User: The target is a DUF115 domain-containing protein from Actinomycetes.

Target sequence: MEVNDFYWYSRQITDQLAPKISPKYRPIVLASGGAGAWDLAIPILVGALSKEDVVITTAEKDALRELMEFRREPLTYLEQIRTSD

Starting antibody Fv, with heavy (HC) and light (LC) chains each numbered sequentially: VH: DVQLQESGPSLVKPSQTLSLTCSVTGDSVTSGFWSWIRKFPGNRLEYMGYVAEGGLIFYNPSLKSRISITRDTSKNQYYLDLNSVTTEDTATYYCANGPPFYWGQGTLVTVSA VL: DIVLTQSPATLSVTPGNSVSLSCRASQSVRSFLHWYQQKSHESPRLLIKFASTLASGIPSRFSGSGSGTDFTLSINSVETEDFGMYFCQQSFRQPVTFGGGTKLEIK

Reply: All structures and binding outcomes here are computed predictions that only experiments could confirm.

User: What does HC G32T+I57L do?

Reply: It ranks far worse than the start, which remains the reference. HC position 32 only grazes target R11 with either residue, while HC L57 loses the backbone hydrogen bond that isoleucine makes to target N4. That loss may contribute, but the two replacements cannot be separated.

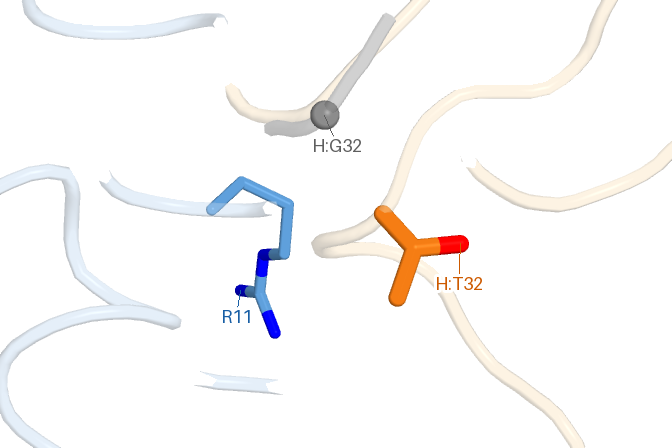
HC G32T beside target R11, with the old side chain gray, the new one orange and target residues blue. Here and below, any dashes link polar atoms that lie close in one sampled model; a bond that most other predictions lack is treated as absent in the text.

User: And LC S91F+R93K?

Reply: This variant is far inferior by the score. LC S91 hydrogen-bonds to target Q12 through both side chain and backbone. Phenylalanine trades those bonds for packing on target W8 and Q12, keeping only the backbone bond to W8. A new backbone bond from LC K93 to target Y9 apparently cannot compensate.

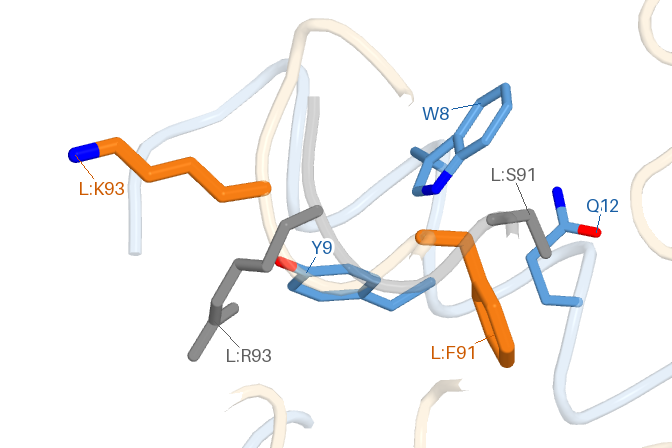
LC S91F+R93K with target W8, Y9 and Q12.

User: How does HC S31A fare?

Reply: It ranks better and becomes the reference. Serine hydrogen-bonds to the backbone of target G34, whereas alanine rests against that residue. Glycine leaves its backbone accessible, and a methyl group may cover it without the cost of stripping water from a hydroxyl.

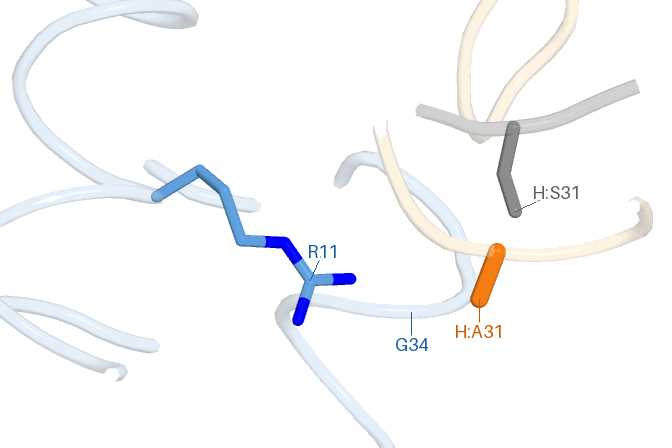
HC S31A with target R11 and G34.

User: What about LC F92G?

Reply: It ranks worse. The ring's packing against target Y9 gives way to a backbone hydrogen bond. LC F32 also reaches target A63, and LC Q94 bonds to target D5, but the lost aromatic surface or added loop flexibility probably outweighs these gains.

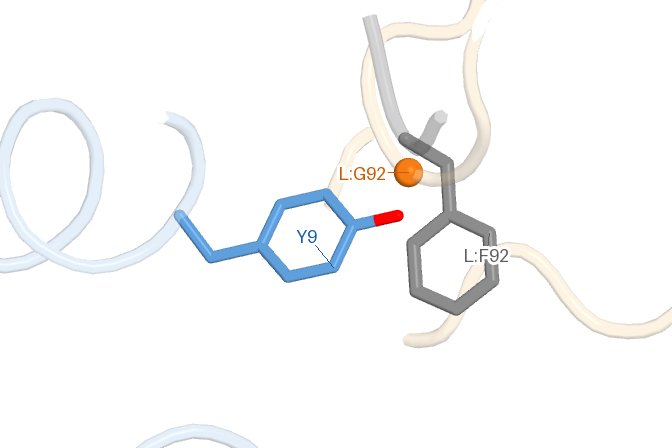
LC F92G with target Y9.

User: What happens with HC L56E+G98A?

Reply: The pair ranks far worse. HC L56 lies against target Y7, while glutamate hardly reaches target N4 or Y7, plausibly because a charged group is a poor substitute on an aromatic surface. HC position 98 also loses its marginal contact with target W8 and may share responsibility.

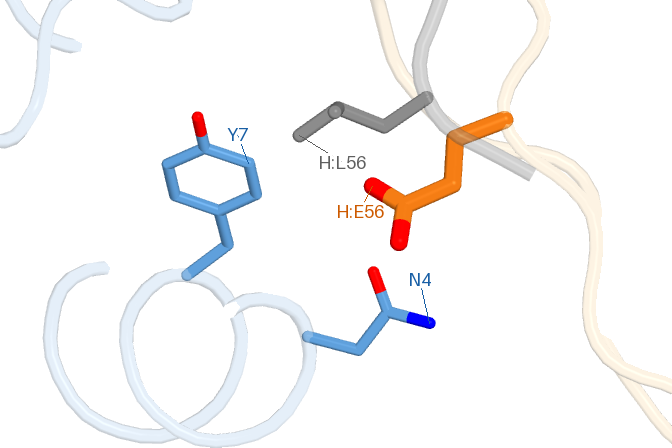
HC L56E with target N4 and Y7.

User: And HC G32D + LC F32Y?

Reply: This variant is superior by the score, so both replacements carry forward. HC D32 forms a salt bridge with target R11, which glycine only brushes, while HC E53 gives up its own bridge to R11 and its hydrogen bond to target W38. LC Y32 covers target Y9 and Q12 as phenylalanine does, leaving its contribution unclear.

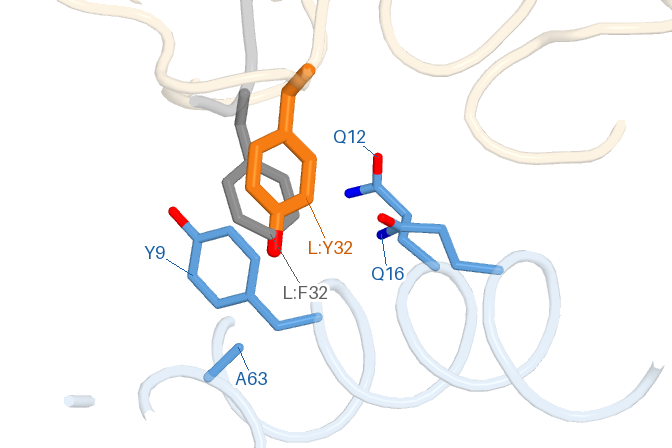
LC F32Y with target Y9, Q12, Q16 and A63.

User: How about HC A31D+Y50N?

Reply: It ranks far worse than the new reference. HC D31 loses alanine's close fit against target G34, and HC N50 loses tyrosine's packing on target W8. HC E53 regains its earlier bonds, but LC K49 and LC F50 let go of target D15. Both replaced positions may need nonpolar surface that these polar side chains lack.

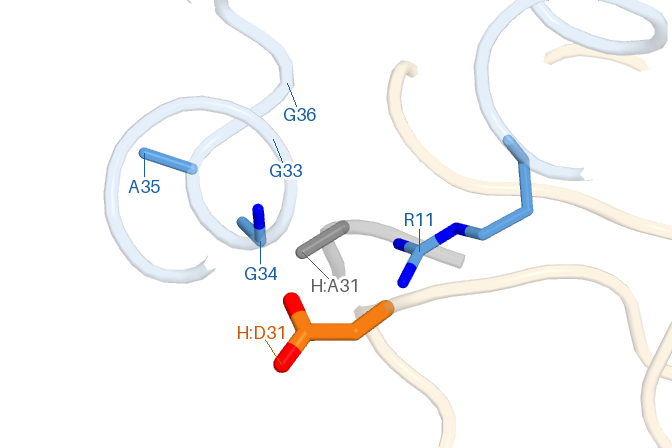
HC A31D with target R11 and G33 through G36.

User: What does HC F33W + LC R93W give?

Reply: The result is far inferior by the score. HC W33 still meets target Y7, W8 and R11, but LC W93 loses arginine's hydrogen bond to target Y9. Packing also disappears between HC A31 and target G34, and between LC Y32 and target Y9, suggesting that added bulk displaces neighbors.

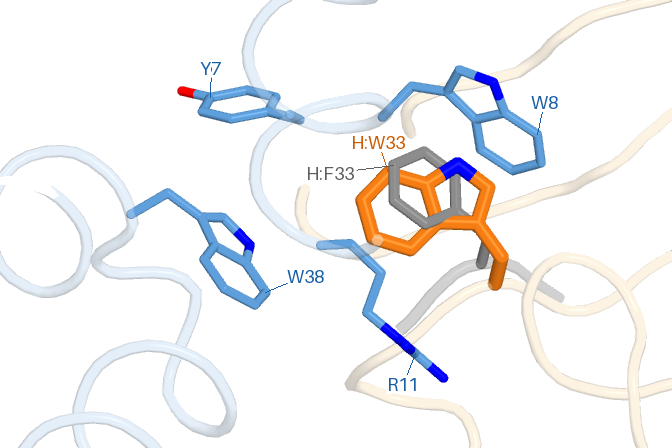
HC F33W with target Y7, W8, R11 and W38.

User: And HC E53D + LC F50Y?

Reply: It ranks better and takes over as the reference. LC Y50 keeps the ring's contacts with target Q12, D15 and Q16 and adds a hydrogen bond to D15, a natural partner for its hydroxyl. HC D53 withdraws from glutamate's faint contact with target A35 and G36. Elsewhere, HC T30 settles against target G34, HC A31 bonds to that glycine backbone to backbone, and HC Y50 bonds to target N4. Either replacement could drive the gain.

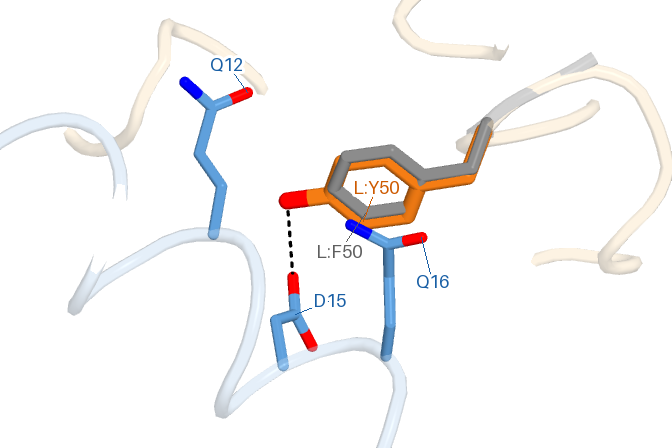
LC F50Y with target Q12, D15 and Q16.

User: What about HC F33P?

Reply: Proline is inferior by the score. It retains contact with target W8 and R11 but misses Y7, and HC T30 and HC Y50 lose their respective links to target G34 and N4. Its compact ring seems unable to span the patch that phenylalanine covers.

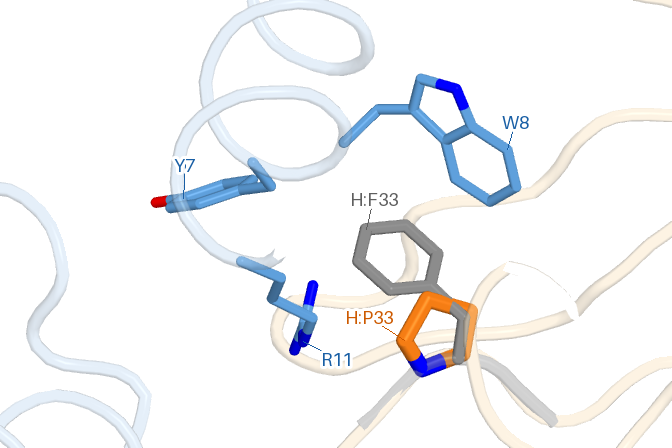
HC F33P with target Y7, W8 and R11.

User: How does the reversion HC D32G fare?

Reply: It ranks worse. The salt bridge to target R11 disappears, along with the HC T30 and HC A31 contacts to target G34 and the HC Y50 bond to target N4. This isolates a predicted benefit of aspartate, which may both pair with the charge and steady the loop.

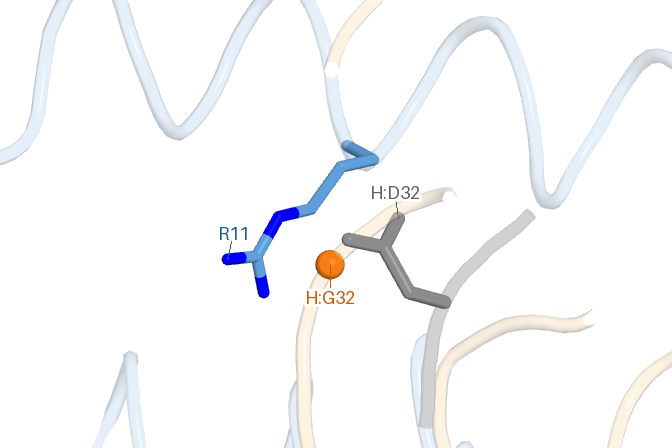
HC D32G with target R11.

User: And HC T30N+F33L?

Reply: By the score, this variant is inferior. HC L33 holds target W8 but loses Y7 and R11, although HC A52 picks up Y7. HC N30 leaves target G34, and the HC A31 backbone bond goes too. Reduced coverage by leucine is a plausible cause, though it is not isolated.

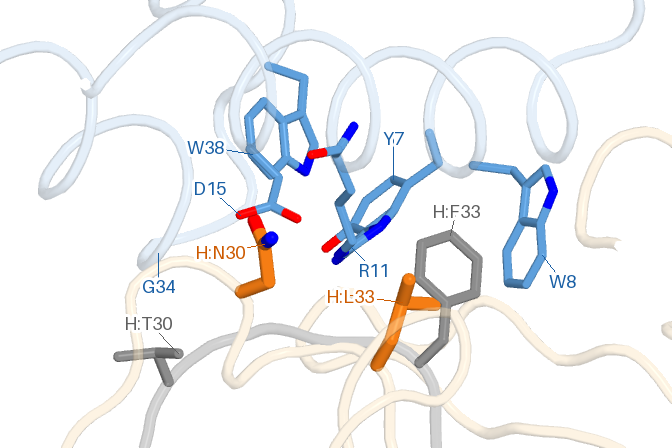
HC T30N+F33L with target Y7, W8, R11, D15, G34 and W38.

User: What does LC S91N do?

Reply: It ranks worse. Asparagine preserves serine's hydrogen bonds to target W8 and Q12 and adds packing on W8, so the contacts do not explain the decline.

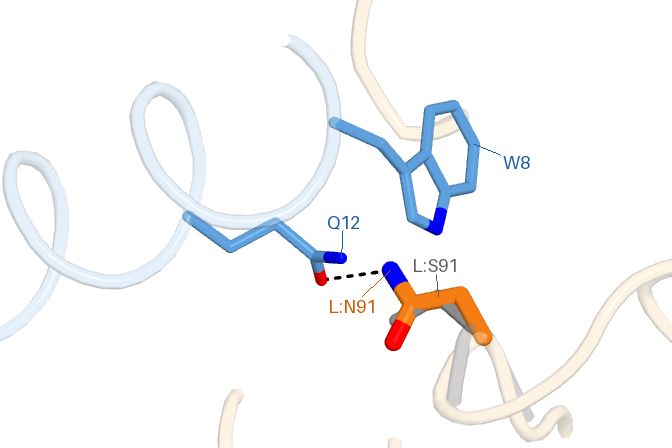
LC S91N with target W8 and Q12.

User: How about LC Y50E+F92L?

Reply: That pair ranks far worse. LC E50 keeps target Q16 but loses Q12 and D15, whose negative charge probably repels it. LC L92 still touches target Y9 but lacks the reference's backbone bond to it. HC contacts with target G34 and the HC Y50 bond to target N4 also vanish.

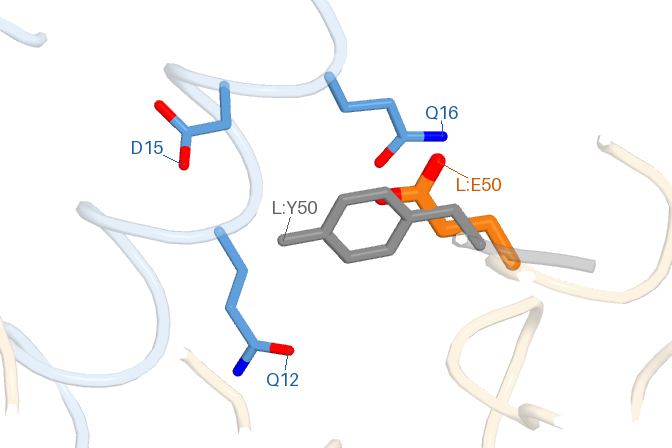
LC Y50E with target Q12, D15 and Q16.

User: And HC T30A + LC K49R?

Reply: It ranks about level, and the reference stays. At LC framework position 49, arginine preserves lysine's salt bridge to target D15. HC A30 loses threonine's contact with target G34, and HC A31 its backbone bond. New packing by HC D32 on target R11 and HC D53 on target Y7 and G36 may offset that.

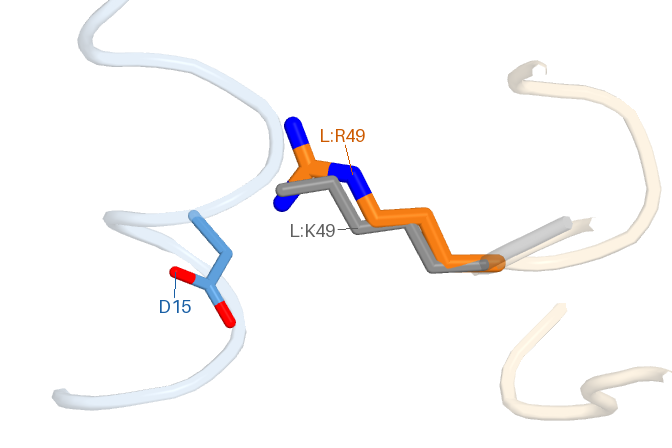
LC K49R with target D15.

User: What happens with LC Y50F+S91A?

Reply: It is far inferior by the score. Each replacement removes a hydroxyl, costing the side-chain hydrogen bonds to target D15 and Q12 respectively. Ring packing and backbone bonds survive, which suggests that one or both hydroxyls matter, although the HC Y50 bond to target N4 is also lost.

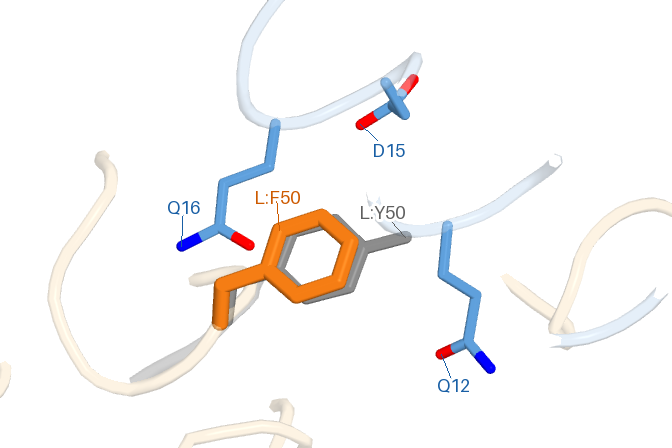
LC Y50F with target Q12, D15 and Q16.

User: And LC Y50W?

Reply: It roughly ties with the reference and is not carried forward. Like tyrosine, tryptophan lies against target Q12, D15 and Q16 and hydrogen-bonds to D15, presumably through its ring NH. HC Y50 loses its bond to target N4 here too, so that bond alone seems not to be decisive.

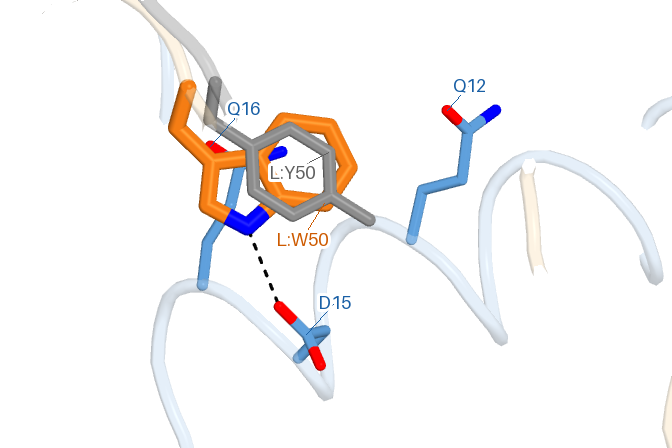
LC Y50W with target Q12, D15 and Q16.

User: What about HC Y50L + LC V96I?

Reply: It ranks worse. Both positions still contact target W8, but target N4 loses its hydrogen bonds to HC Y50 and the HC I57 backbone. Added packing of HC D32 on target R11 apparently falls short of compensating.

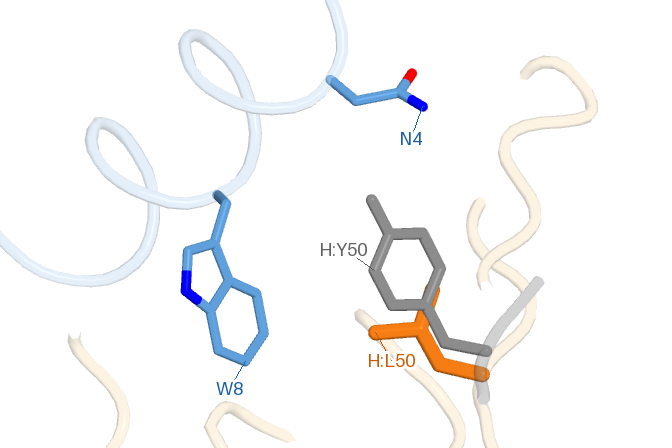
HC Y50L with target N4 and W8.

User: Which design is best overall?

Reply: The one carrying HC S31A+G32D+E53D and LC F32Y+F50Y ranks far better than the start, and its interface is predicted with confidence.

Its sequence: VH: DVQLQESGPSLVKPSQTLSLTCSVTGDSVTADFWSWIRKFPGNRLEYMGYVADGGLIFYNPSLKSRISITRDTSKNQYYLDLNSVTTEDTATYYCANGPPFYWGQGTLVTVSA VL: DIVLTQSPATLSVTPGNSVSLSCRASQSVRSYLHWYQQKSHESPRLLIKYASTLASGIPSRFSGSGSGTDFTLSINSVETEDFGMYFCQQSFRQPVTFGGGTKLEIK

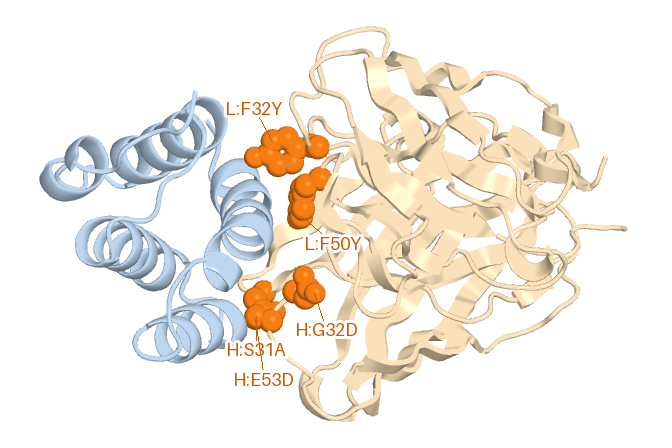
The whole final complex, with the target pale blue, the binder pale orange and side chains that differ from the start as orange spheres.

User: What does this target want from a binder?

Reply: The predictions favor aromatic and nonpolar cover for target Y7, W8 and Y9, supplied by HC F33, Y50, L56 and P99 and by LC Y32, F92 and V96. Around that core, they favor aspartate at HC 32 for target R11, a small nonpolar residue at HC 31 against target G34, and serine at LC 91 for target Q12. Target D15 is best served in the models by an aromatic hydrogen-bond donor at LC 50, with a positive residue beside it at LC 49.

They disfavor removing the rings at HC 33 and LC 92 or enlarging LC 91. With less certainty, because the evidence comes from paired replacements, they also argue against acidic residues at HC 31, HC 56 and LC 50, tryptophan at HC 33 or LC 93, replacing HC Y50, and disturbing the HC I57 backbone bond to target N4.